User: Which surface of cerato-platanin, from Tuberaceae, does this minibinder cover?

Target: MYSPKTLLLAFAGLTTTATVLAEEVQSSAAYDHVYDIPELSTLDLACSNGAAGLSSTFGFDRISDLPGYPLVGAIEKVEGWGSLSCSRCYRVTNKQGGQTINIIAVDHADTGLVLSLSALDQLTGGQGKLLGRVDVKYEEVGGSECGL

Starting binder: GREARLIAEIREEHLAILERGMAEDPNLTADESSRLLYAHFERRQAEFLAEGGAKDDNLTEDEANEKLARAYVRLFEETRAEYRRLDAERQAAQ

The predicted pose of the binder on its target:
Amino acid sequence: MYSPKTLLLAFAGLTTTATVLAEEVQSSAAYDHVYDIPELSTLDLACSNGAAGLSSTFGFDRISDLPGYPLVGAIEKVEGWGSLSCSRCYRVTNKQGGQTINIIAVDHADTGLVLSLSALDQLTGGQGKLLGRVDVKYEEVGGSECGL
Amino acid sequence: GREARLIAEIREEHLAILERGMAEDPNLTADESSRLLYAHFERRQAEFLAEGGAKDDNLTEDEANEKLARAYVRLFEETRAEYRRLDAERQAAQ
């Protein structure tokens, strides 16, 4: 009498013309002044040591030793101390204007990215303090893009 | 001002937390202790801002945060040095 209705969802209109190889993450970026202090020890950061650590892998003992400093920040992909996501290079794009920077992941953030103020200013045309936090998208890129 | 008193209080609190933590856990590492001290600093900073401490010092919150970040960088070096002194005492007692 009654047959079960089968709902077939066809994704008509999904184009393969935009096969994106990069895995972009929708997120946000804020700032912390601590990353703008060149004397900050990498031992104070989640990415200090371990298999992917700044000190252990590259011999960087101060945050200012990193190539491209102050383009650095904490990122949600770093779960905690010793994360294998440490020392990776991320291309970060401001969704409001399309500005793009590359940053080295140095620390853990609970949500999104927390950049040096200098990096957020580059991403926002000098409006880091005014905006506080902006919508971004990010993707991992090769370490050479950050000078690693 | 209130910020200077906060930093002095945190310095003493950090020393107490470190000494207690090392007494309670004979295997507490320098890195583990630094994480405990950072978490404490963040909480005290959040409380200071929530209580209007920056306003009482005639600072914006951003100006206060910048000063606190610089103080934190110095406190980190002091507490790592204290960890080394306490660790040496702990090892000598074994």

Expert: Its second and fourth helices cover a loop-rich patch, including the target's Tyr31, His33, Val34, Ile37, Leu43, Asp44 and Trp81. All structures and outcomes here are computed, with no experiment behind them.

User: The first step changes the binder's aspartate 62 to glutamine and phenylalanine 76 to asparagine. What happens?

Expert: Asp62 hydrogen-bonds to target Tyr31 and His33 and salt-bridges Lys129; Phe76 rests against target Ser41, Leu43 and Asp44. The predicted loss is large, and no reliable binding arrangement emerges. Either mutation could be responsible. The starting design remains the parent, the best so far, on which each step builds.

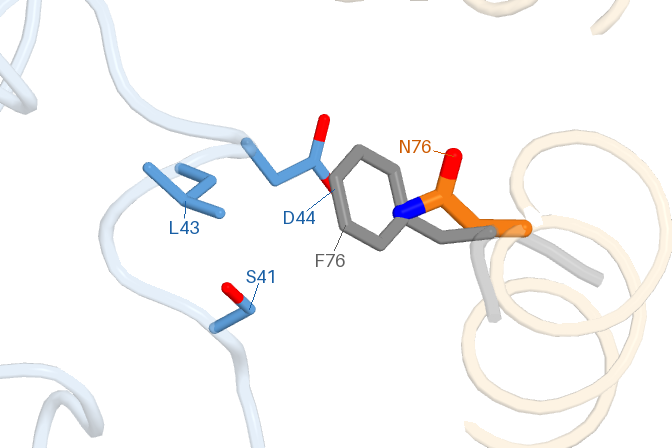
Phenylalanine 76 to asparagine, overlaid on the parent's pose by target Ser41, Leu43 and Asp44 (old side chain gray, new orange, target blue). The close-ups each come from a single predicted structure, whose polar contacts are dashed; some don't hold up in repeat predictions, and the text doesn't count them.

User: What about tyrosine 72 to arginine?

Expert: Tyr72 hydrogen-bonds to target Asp44. Computed binding goes up, making this the parent. Arg72 lies against target Val34, and binder Arg80 gains a salt bridge to Asp44, perhaps outweighing Phe76's lost contact with Ser41 and Leu43.

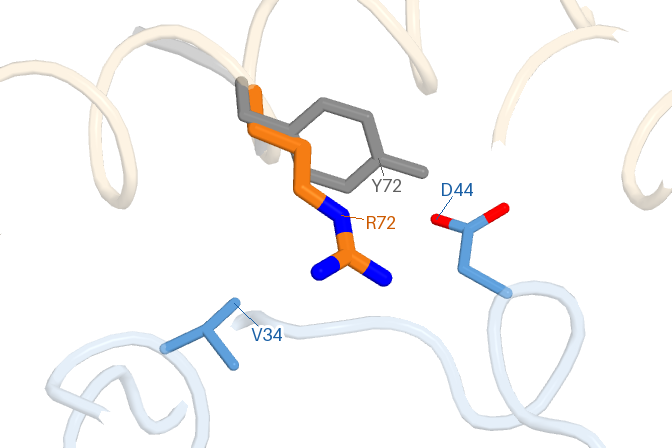
Tyrosine 72 to arginine, with target Val34 and Asp44.

User: Alanine 30 to glutamate, with tyrosine 38 to arginine?

Expert: Ala30 has no steady partner, and Tyr38 grazes target Asp107. The pair is predicted to be beneficial and is carried forward. Glu30 meets target Leu43, while Arg38 salt-bridges Asp107 and hydrogen-bonds to Asp44's backbone. A positive charge plausibly suits this acidic area, though either mutation may contribute.

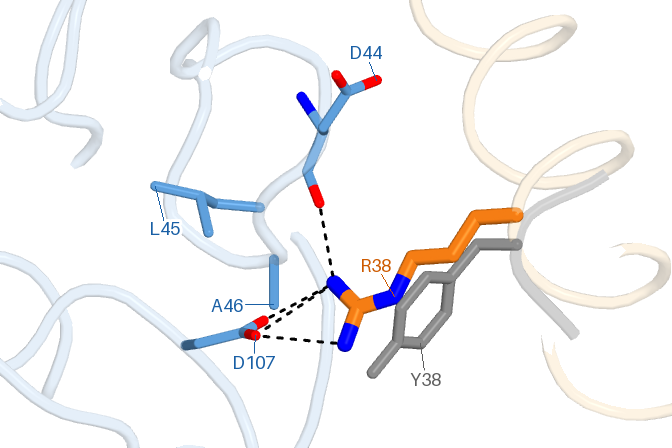
Tyrosine 38 to arginine, with target Asp44 and Asp107.

User: And arginine 70 to valine?

Expert: Arg70 leans on target Ile37. The mutation is predicted to be neutral, so the parent stays. Valine also reaches Ile37, suggesting that this contact needs no charge.

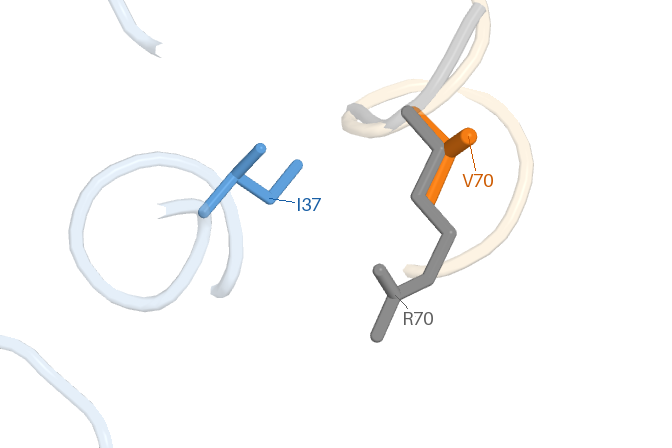
Arginine 70 to valine, with target Ile37.

User: How do alanine 69 to glutamate and phenylalanine 76 to tyrosine fare?

Expert: Ala69 nestles against target His33 and Val34; Phe76 now touches Asp44. Computed binding drops sharply, leaving no dependable pose. Glutamate may be too large for alanine's spot, but the tyrosine could also matter.

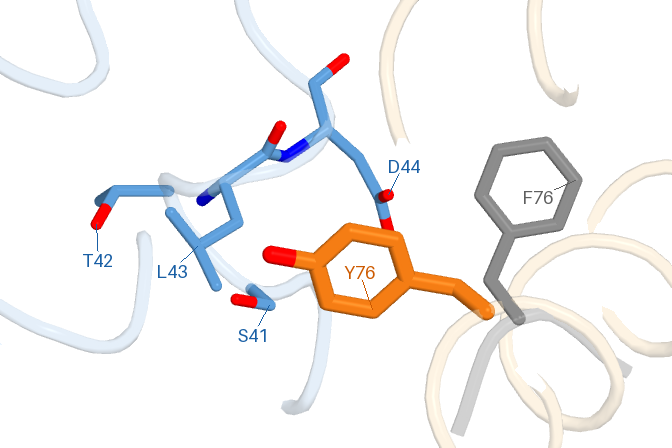
Phenylalanine 76 to tyrosine, overlaid on the parent's pose by target Ser41, Leu43 and Asp44.

User: Glutamate 30 to tyrosine, plus arginine 80 to asparagine?

Expert: Both original residues touch target Leu43; Arg80 also pairs with Asp44, near the target's like-charged Arg62. Predicted binding is about unchanged, and the parent stands. Asn80 only brushes Leu43, but binder Tyr30 and Ser34 hydrogen-bond to Asp44, possibly offsetting the lost salt bridge.

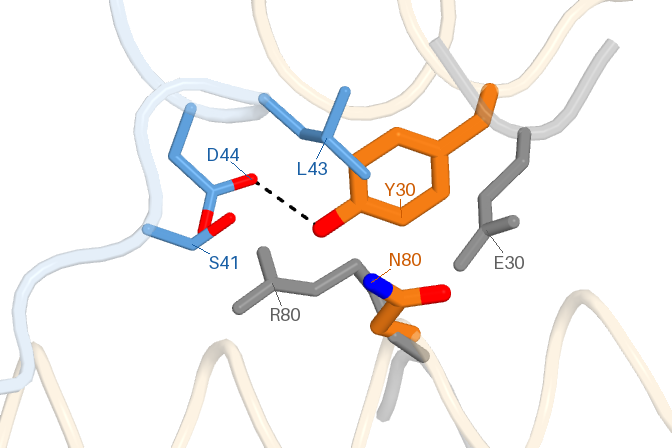
Arginine 80 to asparagine and glutamate 30 to tyrosine, with target Leu43 and Asp44.

User: What of aspartate 62 to leucine and arginine 80 to leucine?

Expert: Asp62 engages target Tyr31, His33 and Lys129, and Arg80 engages Leu43 and Asp44. This step is predicted to be strongly deleterious, with no credible complex. Leucine can form neither residue's polar bonds, a likely cause.

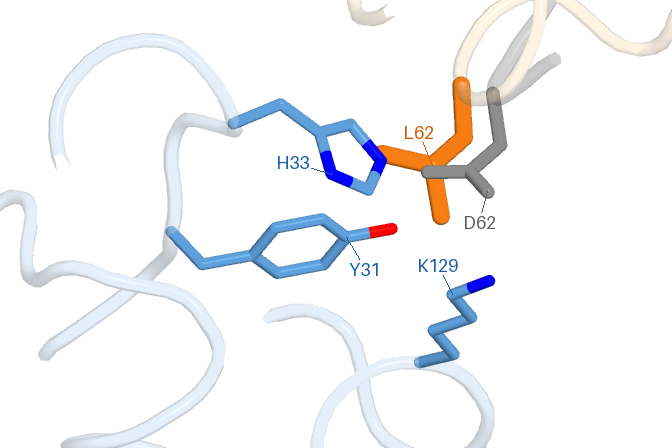
Aspartate 62 to leucine, overlaid on the parent's pose by target Tyr31, His33 and Lys129.

User: Glutamate 30 to serine, with glutamate 66 to alanine?

Expert: They contact target Leu43 and His33, respectively. A large predicted loss follows, and the binder's placement becomes uncertain. The shorter side chains may fail to reach those partners.

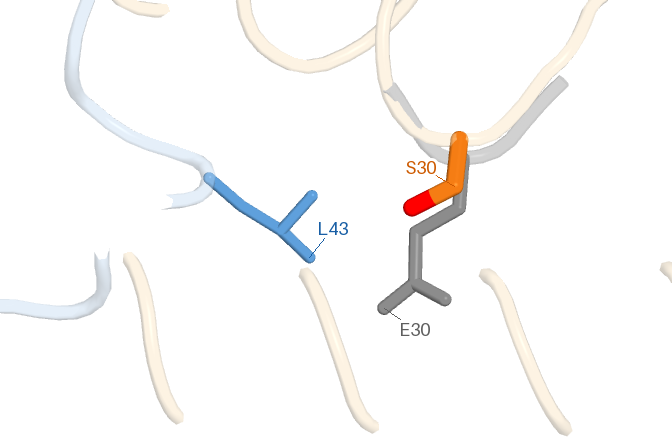
Glutamate 30 to serine, overlaid on the parent's pose by target Leu43.

User: How about aspartate 31 to glutamate and arginine 35 to glutamate?

Expert: Binder Asp31 touches target Leu43 and hydrogen-bonds to Ser48 and Trp81; Arg35 lies against Trp81. The pair is predicted to diminish binding. Glu31 bonds to target Asn49 instead and touches Trp81, while Glu35 bonds to Trp81's backbone. These contacts may be poor substitutes for the original fit around the tryptophan.

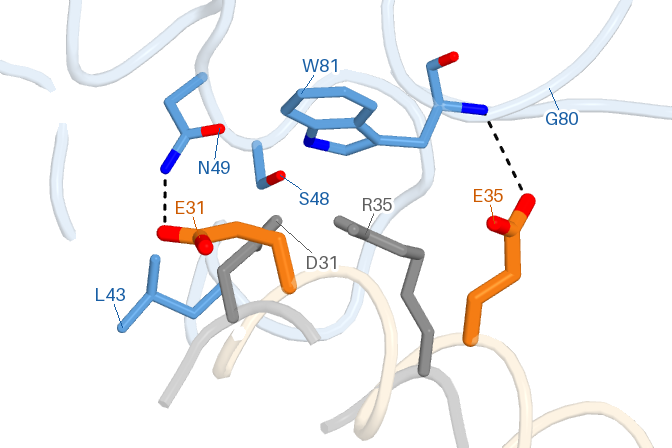
Aspartate 31 and arginine 35 to glutamate, with target Ser48, Asn49 and Trp81.

User: Alanine 69 to leucine, plus glutamate 77 to tryptophan?

Expert: Ala69 sits against target His33 and Val34, and Glu77 salt-bridges target Arg62. Computed binding goes down steeply. Leu69 additionally reaches target Ile37, and Trp77 meets Glu39, Ser41 and Arg62, but the binder shifts and its Arg38 loses Asp107. The added bulk probably displaces the helices.

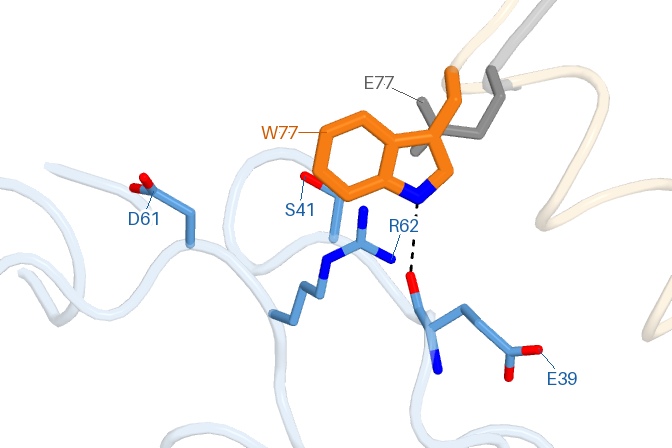
Glutamate 77 to tryptophan, with target Glu39, Ser41 and Arg62.

User: And arginine 35 to aspartate with arginine 70 to lysine?

Expert: These arginines rest on target Trp81 and Ile37, respectively. The predicted loss is large. Lys70 keeps Ile37, whereas Asp35 has no steady partner and binder Glu30 loses Leu43. Position 35 seems the likelier cause, since position 70 tolerates valine.

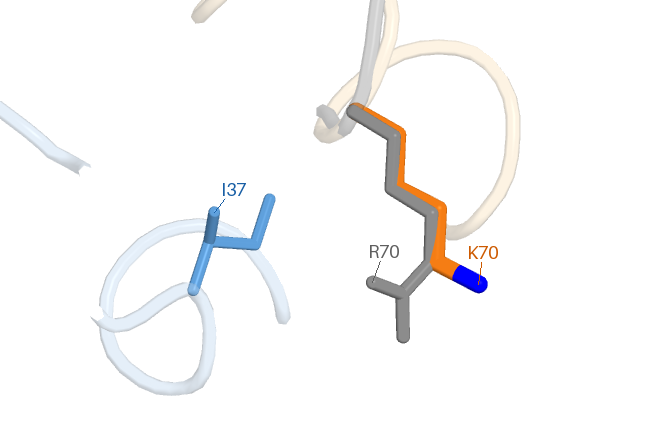
Arginine 70 to lysine, with target Ile37.

User: What do arginine 38 to leucine and phenylalanine 76 to tryptophan do?

Expert: Arg38 holds target Asp107 and the backbone of Asp44, a residue Phe76 also touches. The step is predicted to be deleterious. Trp76 spans target Ser41, Leu43 and Asp44, Leu38 merely skims Asp44, and binder Arg72 takes over Arg80's salt bridge. Losing Arg38's bonds may outweigh the broader packing.

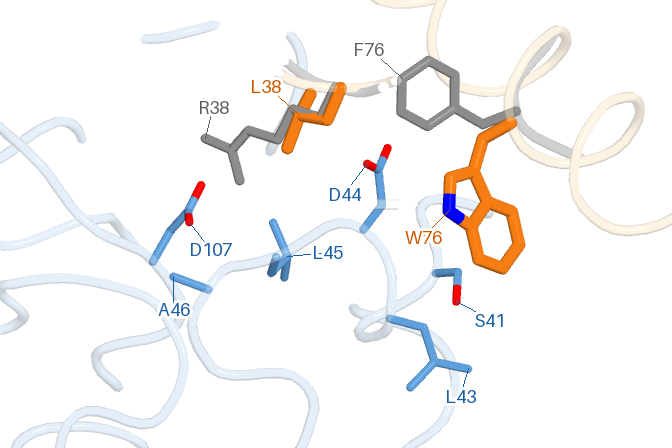
Phenylalanine 76 to tryptophan and arginine 38 to leucine, with target Leu43, Asp44 and Asp107.

User: Arginine 35 to leucine, with alanine 69 to tyrosine?

Expert: Arg35 contacts target Trp81, and Ala69 contacts His33 and Val34. Together the mutations are predicted to diminish binding greatly, and no trustworthy pose results. Crowding at position 69 is plausible, though losing Arg35 may contribute.

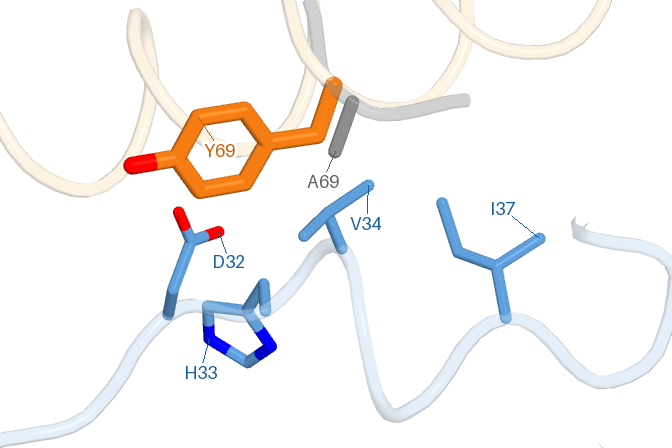
Alanine 69 to tyrosine, overlaid on the parent's pose by target His33, Val34 and Ile37.

User: What about serine 34 to tyrosine and arginine 38 to histidine?

Expert: Binder Ser34 grazes target Leu43 and Asp44, while Arg38 links Asp44 and Asp107. Computed binding goes down. Tyr34 meets Leu43 as binder Glu30 loses it, and His38 touches target Trp81. Histidine, shorter and mostly uncharged, probably cannot replace the salt bridge.

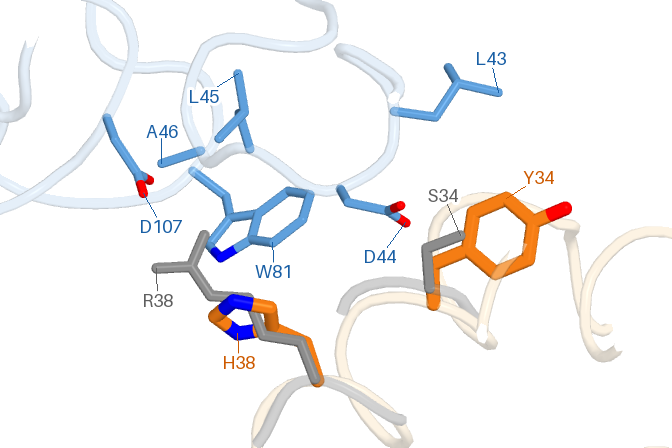
Arginine 38 to histidine and serine 34 to tyrosine, with target Leu43, Trp81 and Asp107.

User: Serine 33 to leucine, plus phenylalanine 76 to alanine?

Expert: Binder Ser33 has no steady target contact, and Phe76 lies against target Asp44. The pair is predicted to boost binding and becomes the parent. Leu33 also lacks a partner, Ala76 scarcely reaches Asp44, and binder Ser34 settles against Leu43. Less bulk may ease the fit, but the contacts do not clearly explain the gain.

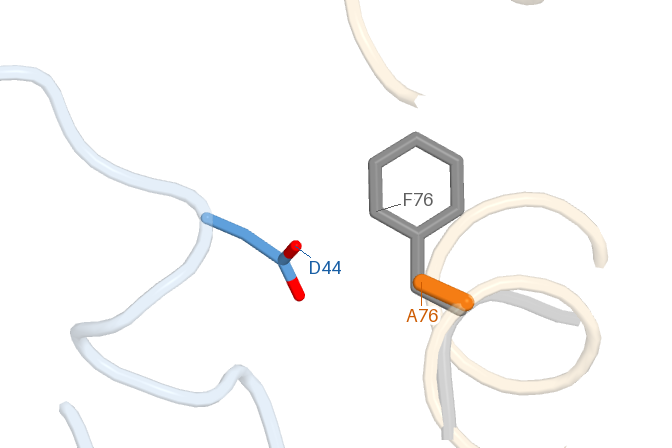
Phenylalanine 76 to alanine, with target Asp44.

User: And arginine 70 to tyrosine with alanine 88 to glutamate?

Expert: Arg70 touches target Ile37; Ala88 makes no lasting contact. Computed binding holds about level, so the parent stays. Tyr70 keeps Ile37 and Glu88 finds no partner, which probably explains the similar result.

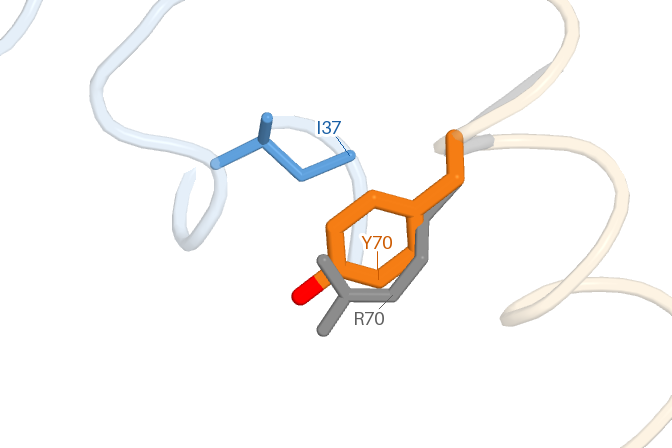
Arginine 70 to tyrosine, with target Ile37.

User: Which design comes out best?

Expert: The one carrying Glu30, Leu33, Arg38, Arg72 and Ala76, with a confidently modelled interface and a large predicted gain over the start.

Its sequence: GREARLIAEIREEHLAILERGMAEDPNLTEDELSRLLRAHFERRQAEFLAEGGAKDDNLTEDEANEKLARARVRLAEETRAEYRRLDAERQAAQ

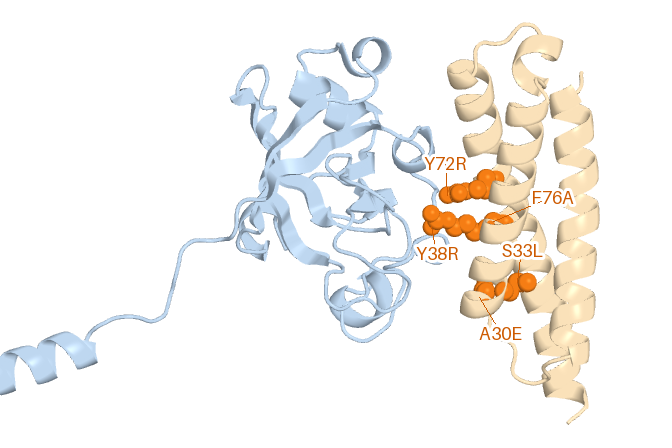
The final complex, with the target pale blue, the binder pale orange and side chains that differ from the start as orange spheres.

User: What does this target want from a binder?

Expert: On the binder's second helix, the predictions favor Arg38 for target Asp107 and the Asp44 backbone, Asp31 and Arg35 around Trp81, and a side chain at position 30 long enough to reach Leu43.

On the fourth, they favor Asp62 for target Tyr31, His33 and Lys129, Glu66 and a small Ala69 against His33, and nonpolar Val73 against Ile37 and Leu40. Binder Glu77 and Arg80 complement the charges of target Arg62 and Asp44. Position 70 accepts varied side chains, and position 76 needs no aromatic ring.

They disfavor bulk at binder position 69, acids at 35, and replacing Asp62 or Arg38, though each of these warnings rests on paired mutations.